# Shaping a nanobody against a DUF433 protein

The target is a bacterial DUF433 domain-containing protein: MLTATNIGTLITCSPDVGNGRPMIAGTRTSVSRVVVLYKQGANAEEITRRISHLNLAQVYAALAYYHANRDQIENELAQAEAEYWTLAELHSFATD

The starting nanobody, numbered sequentially along its chain: EVQLVESGGGLVQAGGSLRLSCVASGIILSPYYVAWYRQPPGNERDWVATIEFGVPDYADSVKGRFTVSRDNAKNTLYLQMNSLEPEDTATYYCWDDANEIWGQGTLVTVSS

Computed backbone of the complex, before any changes:
């Protein structure tokens, strides 16, 4: 009998890696980085090409984590987006 | 025009320090993922350091010696390199993931 991968172990939260943010286990890649590419329109296969050390299982685990924990991940993304618009205004890139 | 421009490279003796700068023009440095990579002569680009959602991270080979930071008011990414070793010799590149753009690079040569 072959040992099956426990999918729940593909995502980890540790204060020692990524400052406690959800990370893909065994990598320095966060769930949020995968989600940013996904929200830009990339599918899982495209994401594995852009972050070439990830396999499809890892990418799908990150996306599943995001959909199961949307409020947590969306709050982190919203804070970064707000920071972007503040900086765009400072550097005169805003289109107000 | 849209560009990233690295500077601060040069020739330095082993054990020395350099501070690299990457100034973004025409874009805002990504709040999501910005990074330093390096390309040793005759080799591929290797990841060095990242700021992702404000959290710095480092390749094992540079951890404790290099510090990445950013100054948002100056739209600039920095790399402070201490305790330099000859194996750190490379062209250093700035990368902005969201904008999919590389800088032109700045050469660092560490002599023994």
């Amino acid at each position: 009998m072959l040992t099956a991968t426990n999918i729940g172990t593909l995502i980890t939260c540790s204060p020692d890696v990524g400052n406690g943010r959800p990370m893909i286990a065994g990598t320095r890649t966060s769930v949020s980085r995968v989600v940013v590419l996904y929200k830009q329109g990339a599918n899982a296969e495209e994401i594995t090409r852009r972050i070439s050390h990830l396999n499809l299982a890892q990418v799908y685990a990150a996306l599943a984590y995001y959909h199961a924990n949307r409020d947590q991940i969306e709050n982190e993304l919203a804070q970064a987006e707000a920071e972007y618009w503040t900086l765009a205004e400072l550097h005169s890139f805003a289109t107000d | 025009e849209v560009q990233l421009v690295e500077s601060g490279g040069g020739l330095v003796q082993a054990g020395g320090s350099l501070r690299l700068s990457c100034v973004a023009s025409g874009i805002i440095l990504s709040p999501y993922y910005v990074a330093w990579y390096r390309q040793p002569p005759g080799n591929e680009r290797d990841w060095v350091a990242t700021i992702e959602f404000g959290v710095p991270d480092y390749a094992d080979s540079v951890k404790g010696r290099f510090t990445v930071s950013r100054d948002n008011a100056k739209n600039t990414l920095y790399l402070q390199m201490n305790s330099l070793e000859p194996e750190d010799t490379a062209t250093y590149y700035c990368w902005d993931d969201a904008n999919e753009i590389w800088g032109q690079g700045t050469l660092v040569t560490v002599s023994s």

All structures and binding outcomes here are computed predictions, not measurements.

## Round 1: Gly26Leu and Phe53Tyr

Problem: What do Gly26Leu in CDR1 and Phe53Tyr in CDR2 do together?

Solution: Predicted affinity falls, and the starting nanobody remains the working design. Originally, Gly26 grazes the target's Phe93, while Phe53 rests against its Ser32, Glu76, Leu77 and Ala80. The mutant cannot be placed reliably on the target, so its contacts are unknown, and either mutation could be responsible.

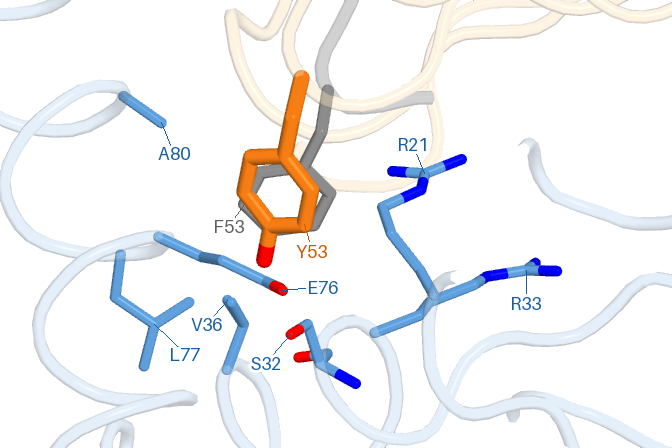
Phe53Tyr, with the old side chain gray, the new one orange, and target residues including Ser32, Leu77 and Ala80 blue. Only one of the repeated predictions is pictured each time, with dashes for its possible hydrogen bonds; some don't hold up in repeat predictions, and the text doesn't count them.

## Round 2: Asp57Glu

Problem: How does lengthening a CDR2 acid with Asp57Glu affect the design?

Solution: Predicted affinity is essentially unchanged, and Asp57 stays. Both acids lie against the target's Arg28 and form a salt bridge with it. Glutamate also hydrogen bonds to the target's Gly18 backbone, with no evident benefit.

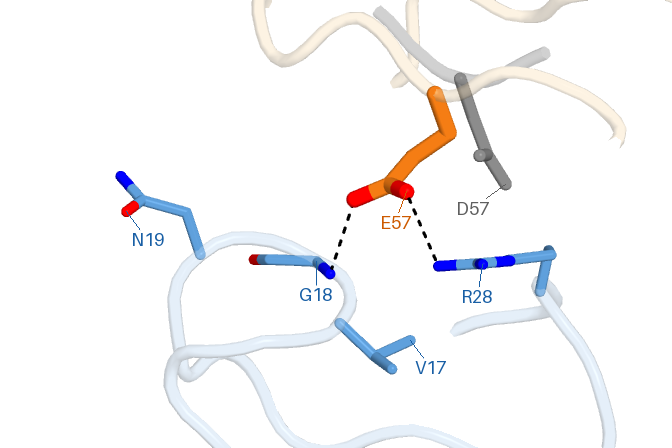
Asp57Glu with the target's Gly18, Asn19 and Arg28.

## Round 3: Ile28Thr and Leu29Ile

Problem: What follows from the neighboring CDR1 mutations Ile28Thr and Leu29Ile?

Solution: The pair brings a predicted gain and enters the working design. Ile28 lies across the target's Tyr84, Leu87, Ala88, His91 and Phe93. The smaller Thr28 covers less of this patch but hydrogen bonds to His91. Ile29 brushes Tyr84, whereas Leu29 has no lasting contact. The new hydrogen bond may help, though neither mutation is tested alone.

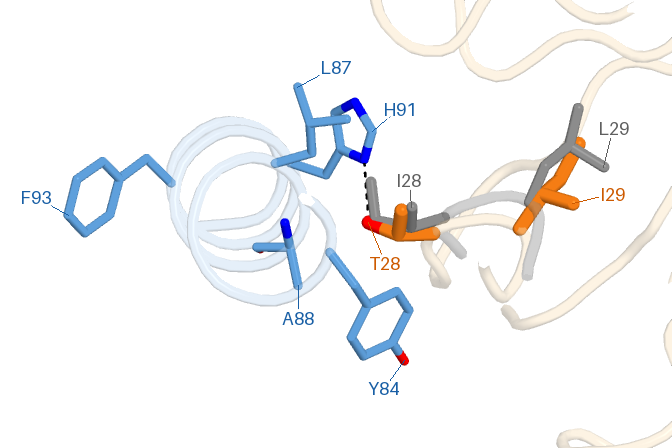
Ile28Thr and Leu29Ile with the target's Tyr84, Leu87, Ala88, His91 and Phe93.

## Round 4: Ala98Phe

Problem: How does the design respond when Ala98Phe puts a ring in CDR3?

Solution: Predicted affinity rises, and Phe98 is carried forward. Alanine offers only a backbone hydrogen bond to the target's Gln40. Phenylalanine keeps it and settles against Val36, Gln40 and Tyr84, while the binder's Asn99 gains a hydrogen bond to Tyr84. The ring probably buries nonpolar surface that a methyl group cannot reach.

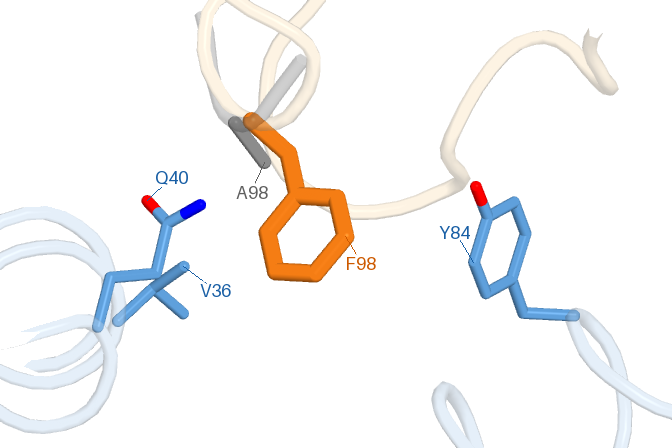
Ala98Phe with the target's Val36, Gln40 and Tyr84.

## Round 5: Ser30Gly

Problem: What happens when Ser30Gly removes a CDR1 side chain?

Solution: The mutant outperforms the working design in silico and replaces it. Serine only skims the target's Tyr84, and glycine skims Tyr84 and Leu87. Nearby, the binder's Pro31 now meets the target's Glu83, and its Tyr32 meets Tyr84. Glycine's backbone freedom may let the loop sit more snugly on this helix.

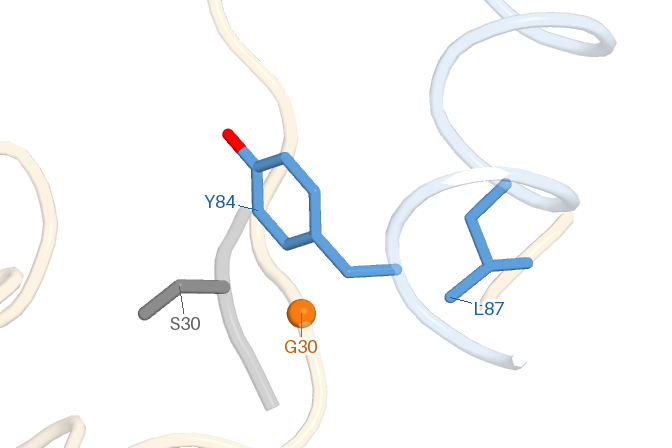
Ser30Gly with the target's Tyr84 and Leu87.

## Round 6: Tyr33Phe and Asp97Asn

Problem: What is the effect of Tyr33Phe in CDR1 combined with Asp97Asn in CDR3?

Solution: The result is a large predicted loss, and neither is kept. Phe33 leans on the target's Arg33 as tyrosine does. Neutral Asn97, however, gives up aspartate's salt bridges to the target's Arg33 and Arg50 and only grazes Val36 and Leu37. Lost charge is a likely cause, but the missing hydroxyl could also matter.

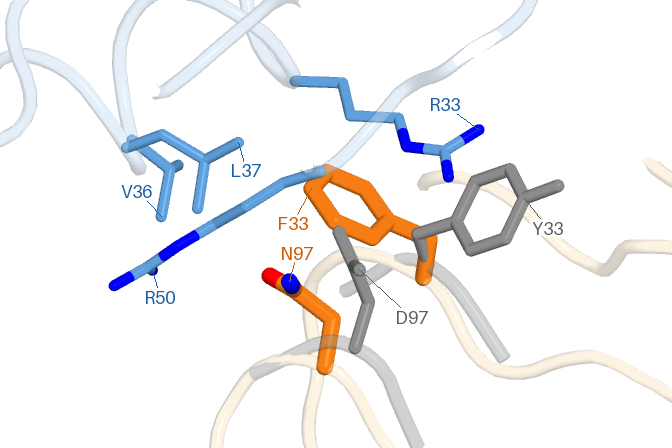
Asp97Asn and Tyr33Phe with the target's Arg33, Val36, Leu37 and Arg50.

## Round 7: Asp97Tyr

Problem: How does Asp97Tyr, an aromatic in place of the CDR3 acid, fare?

Solution: Predicted affinity falls sharply, so Asp97 stays. Tyrosine reaches the target's Leu37 but forfeits the salt bridges to Arg33 and Arg50, and the binder's Phe98 loses its hold on the target's Gln40. Nonpolar contact seems a poor substitute for negative charge beside these arginines.

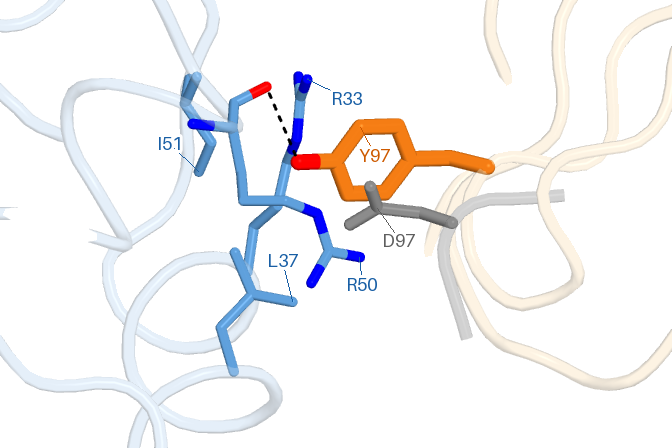
Asp97Tyr with the target's Arg33, Leu37, Arg50 and Ile51.

## Round 8: Tyr32Val

Problem: What comes of shrinking a CDR1 side chain with Tyr32Val?

Solution: It underperforms badly in silico and is dropped. Tyr32 spans the target's Val36, Ala80 and Tyr84, whereas valine reaches only Val36. The binder's Pro31 also leaves the target's Glu83. Valine, which branches close to the backbone, may fit this loop poorly, so size need not be the cause.

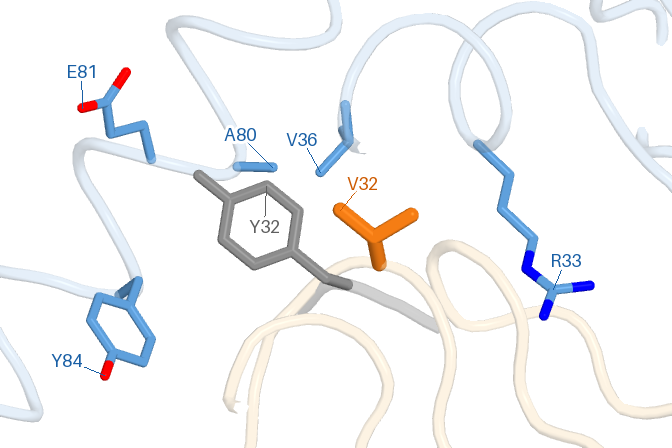
Tyr32Val with the target's Val36, Ala80 and Tyr84.

## Round 9: Tyr33Leu

Problem: What does exchanging a CDR1 ring for an aliphatic group, Tyr33Leu, do?

Solution: A large predicted loss follows, and Tyr33 is retained. Tyrosine lies against the target's Arg33, which leucine hardly reaches. The binder's Pro31 also slips off the target's Ala80 and Glu83. Aromatic faces pair well with arginine, and tyrosine's particular shape may also help position the loop.

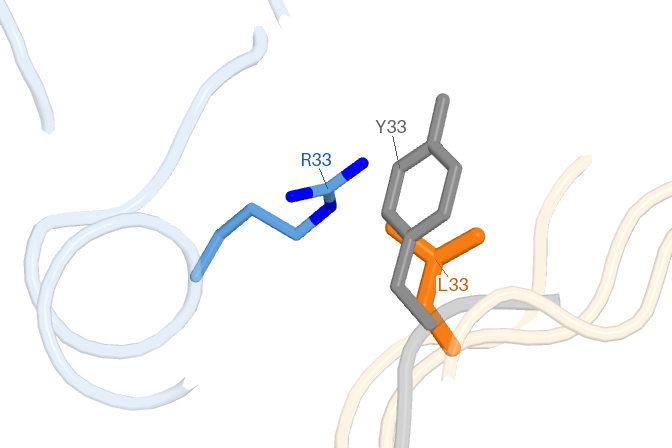
Tyr33Leu with the target's Arg33.

## Round 10: Tyr58His

Problem: How does Tyr58His in CDR2 compare with the working design?

Solution: Predicted affinity falls steeply, and the mutation is discarded. The Tyr58 backbone hydrogen bonds to the target's Arg28, but His58 makes only glancing contact. Since the lost bond belongs to the backbone, the effect is probably indirect, with tyrosine supporting the binder's local shape.

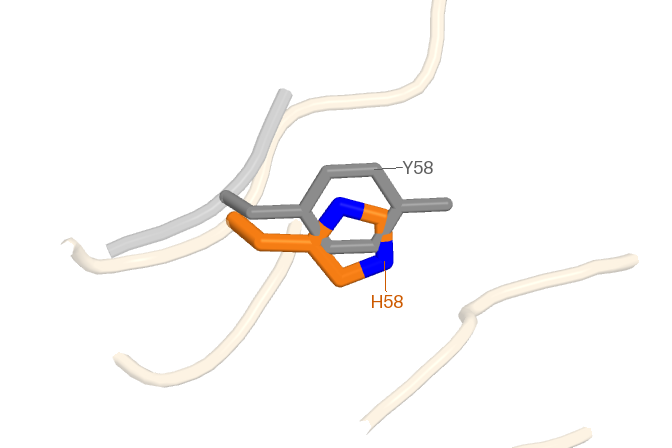
Tyr58His, with no target residue close enough to be drawn.

## Round 11: Tyr33Trp

Problem: What results when Tyr33Trp enlarges a CDR1 ring?

Solution: This mutant underperforms by a wide margin in silico, so tyrosine stays. Tryptophan still rests on the target's Arg33, but the binder's Thr28, Pro31 and Tyr32 lose the target's Leu87, Glu83 and Tyr84, respectively. Aromatic character is apparently not enough, and the extra bulk may displace CDR1.

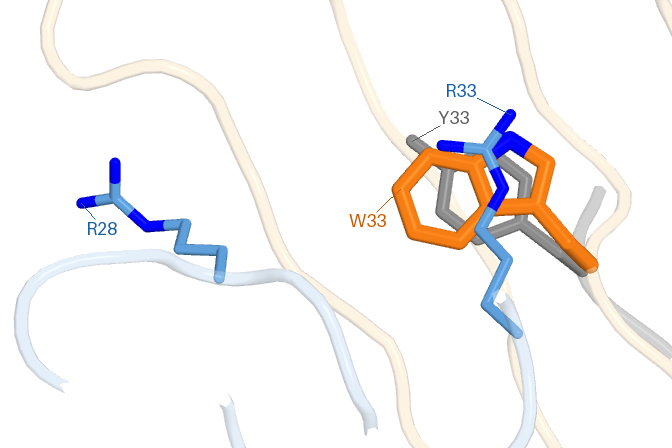
Tyr33Trp with the target's Arg28 and Arg33.

## Round 12: Asp97Glu

Problem: What happens when Asp97Glu lengthens the CDR3 acid?

Solution: A predicted gain puts Glu97 into the working design. It keeps the salt bridge to the target's Arg33 and adds contact with Leu37, while giving up aspartate's bonds to Arg50. That arginine still pairs with the binder's Glu100. Unlike asparagine or tyrosine, glutamate combines reach toward Leu37 with negative charge, which may explain its advantage.

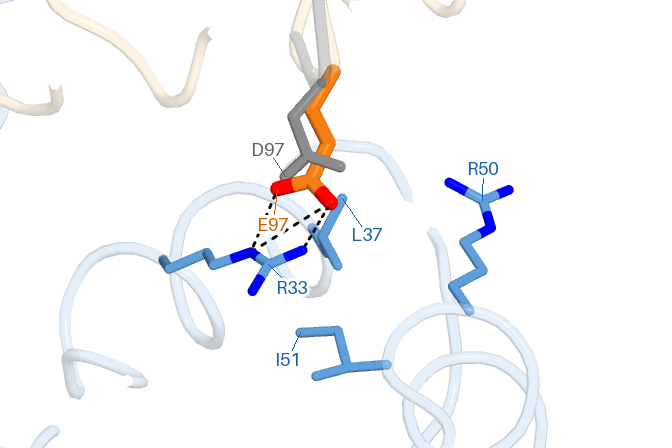
Asp97Glu with the target's Arg33, Leu37, Arg50 and Ile51.

## Round 13: Pro56Thr

Problem: How does replacing a CDR2 proline, Pro56Thr, turn out?

Solution: Predicted affinity falls, and Pro56 remains. Neither residue makes lasting contact with the target, so local contacts do not explain the result. Farther away, the binder's Arg70 loses its salt bridge to the target's Glu83, and its Tyr32 shifts from Tyr84 toward Leu77 and Glu81.

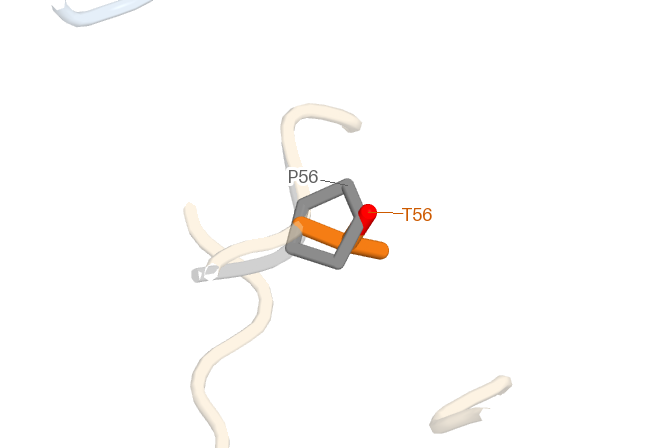
Pro56Thr, with no target residue near enough to be shown.

## Round 14: Tyr32Gly and Pro56Thr

Problem: What if Tyr32Gly in CDR1 accompanies Pro56Thr in CDR2?

Solution: Predicted affinity holds about level, and the working design stands. Gly32 loses tyrosine's contacts with the target's Val36, Ala80 and Tyr84, and Thr56 stays off the target. The binder's Phe53 picks up Val36, which may partly compensate. The contacts do not fully explain this tolerance, but the ring at position 32 appears dispensable in this combination.

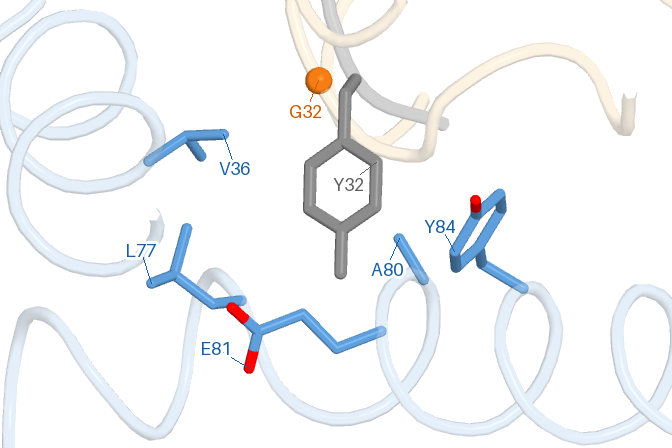
Tyr32Gly with the target's Val36, Ala80 and Tyr84.

## Round 15: Thr28Ile and Phe98Ala

Problem: What do Thr28Ile and Phe98Ala, both restoring starting residues, do together?

Solution: They cause a large predicted loss and are set aside. Ile28 regains the target's Phe93 but cannot hydrogen bond to His91. Ala98 keeps the backbone bond to the target's Gln40 while losing the ring's contacts with Val36, Gln40 and Tyr84. This agrees with round 4, although each mutation's share is unknown.

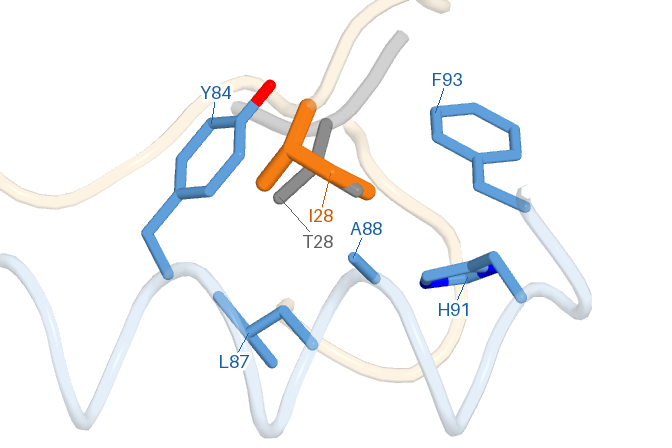
Thr28Ile with the target's Tyr84, Leu87, Ala88, His91 and Phe93.

## Round 16: Tyr32Ser and Phe53Arg

Problem: How do the polar mutations Tyr32Ser in CDR1 and Phe53Arg in CDR2 fare?

Solution: Predicted affinity falls a long way, and both are rejected. Ser32 only brushes the target's Arg21 and Ala80. Arg53 abandons phenylalanine's site around the target's Leu77 and Ala80 for a salt bridge with Glu83. The nanobody shifts, and its Tyr58 and Asp60 lose their bonds to the target's Arg28. Since round 14 tolerates losing Tyr32, Phe53Arg is the likelier cause, though it is not isolated.

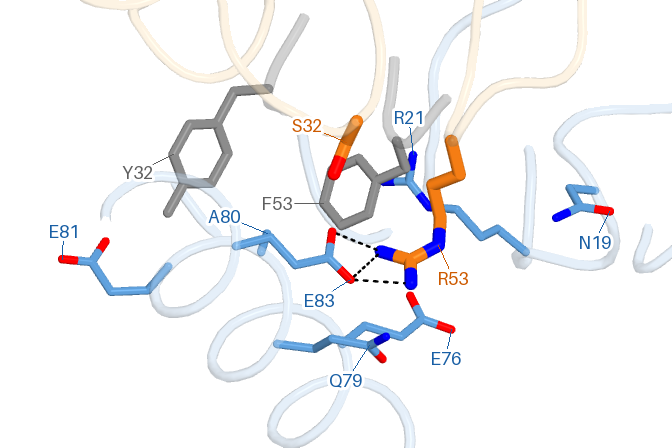
Phe53Arg and Tyr32Ser with target residues including Arg21, Ala80 and Glu83.

## What this target wants

The best design comes from round 12 and carries Ile28Thr, Leu29Ile, Ser30Gly, Asp97Glu and Ala98Phe. It far outperforms the start in silico, with a confidently modelled interface.

Its sequence: EVQLVESGGGLVQAGGSLRLSCVASGITIGPYYVAWYRQPPGNERDWVATIEFGVPDYADSVKGRFTVSRDNAKNTLYLQMNSLEPEDTATYYCWDEFNEIWGQGTLVTVSS

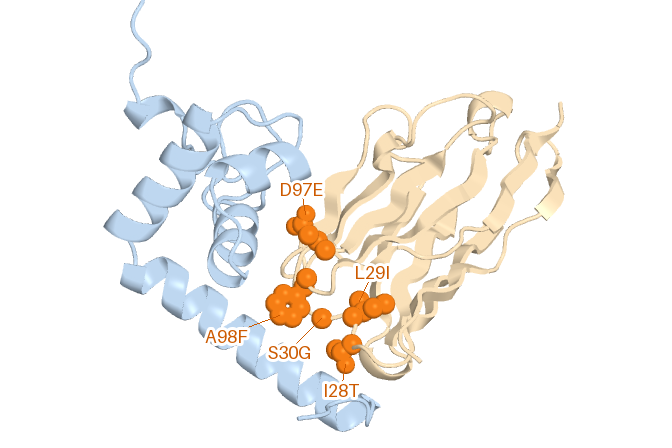
The final complex, with the target pale blue, the binder pale orange and side chains that differ from the start as orange spheres.

The predictions favor acids facing the target's arginines: the binder's Glu97 at Arg33, Glu100 at Arg50, Glu52 at Arg21, and Asp57 and Asp60 at Arg28. They also favor rings on the target's helices, with Phe98 against Val36, Gln40 and Tyr84, and Phe53 against Leu77 and Ala80. In CDR1, the preferred arrangement pairs Thr28, hydrogen bonded to the target's His91, with Ile29, a flexible Gly30, and Tyr33 against the target's Arg33.

The predictions argue against neutralizing binder position 97, putting leucine or tryptophan at 33, or placing valine at 32, although glycine there is tolerated alongside Thr56. Otherwise they favor keeping Pro56 and Tyr58, whose side chains may matter through the binder's shape rather than direct contact.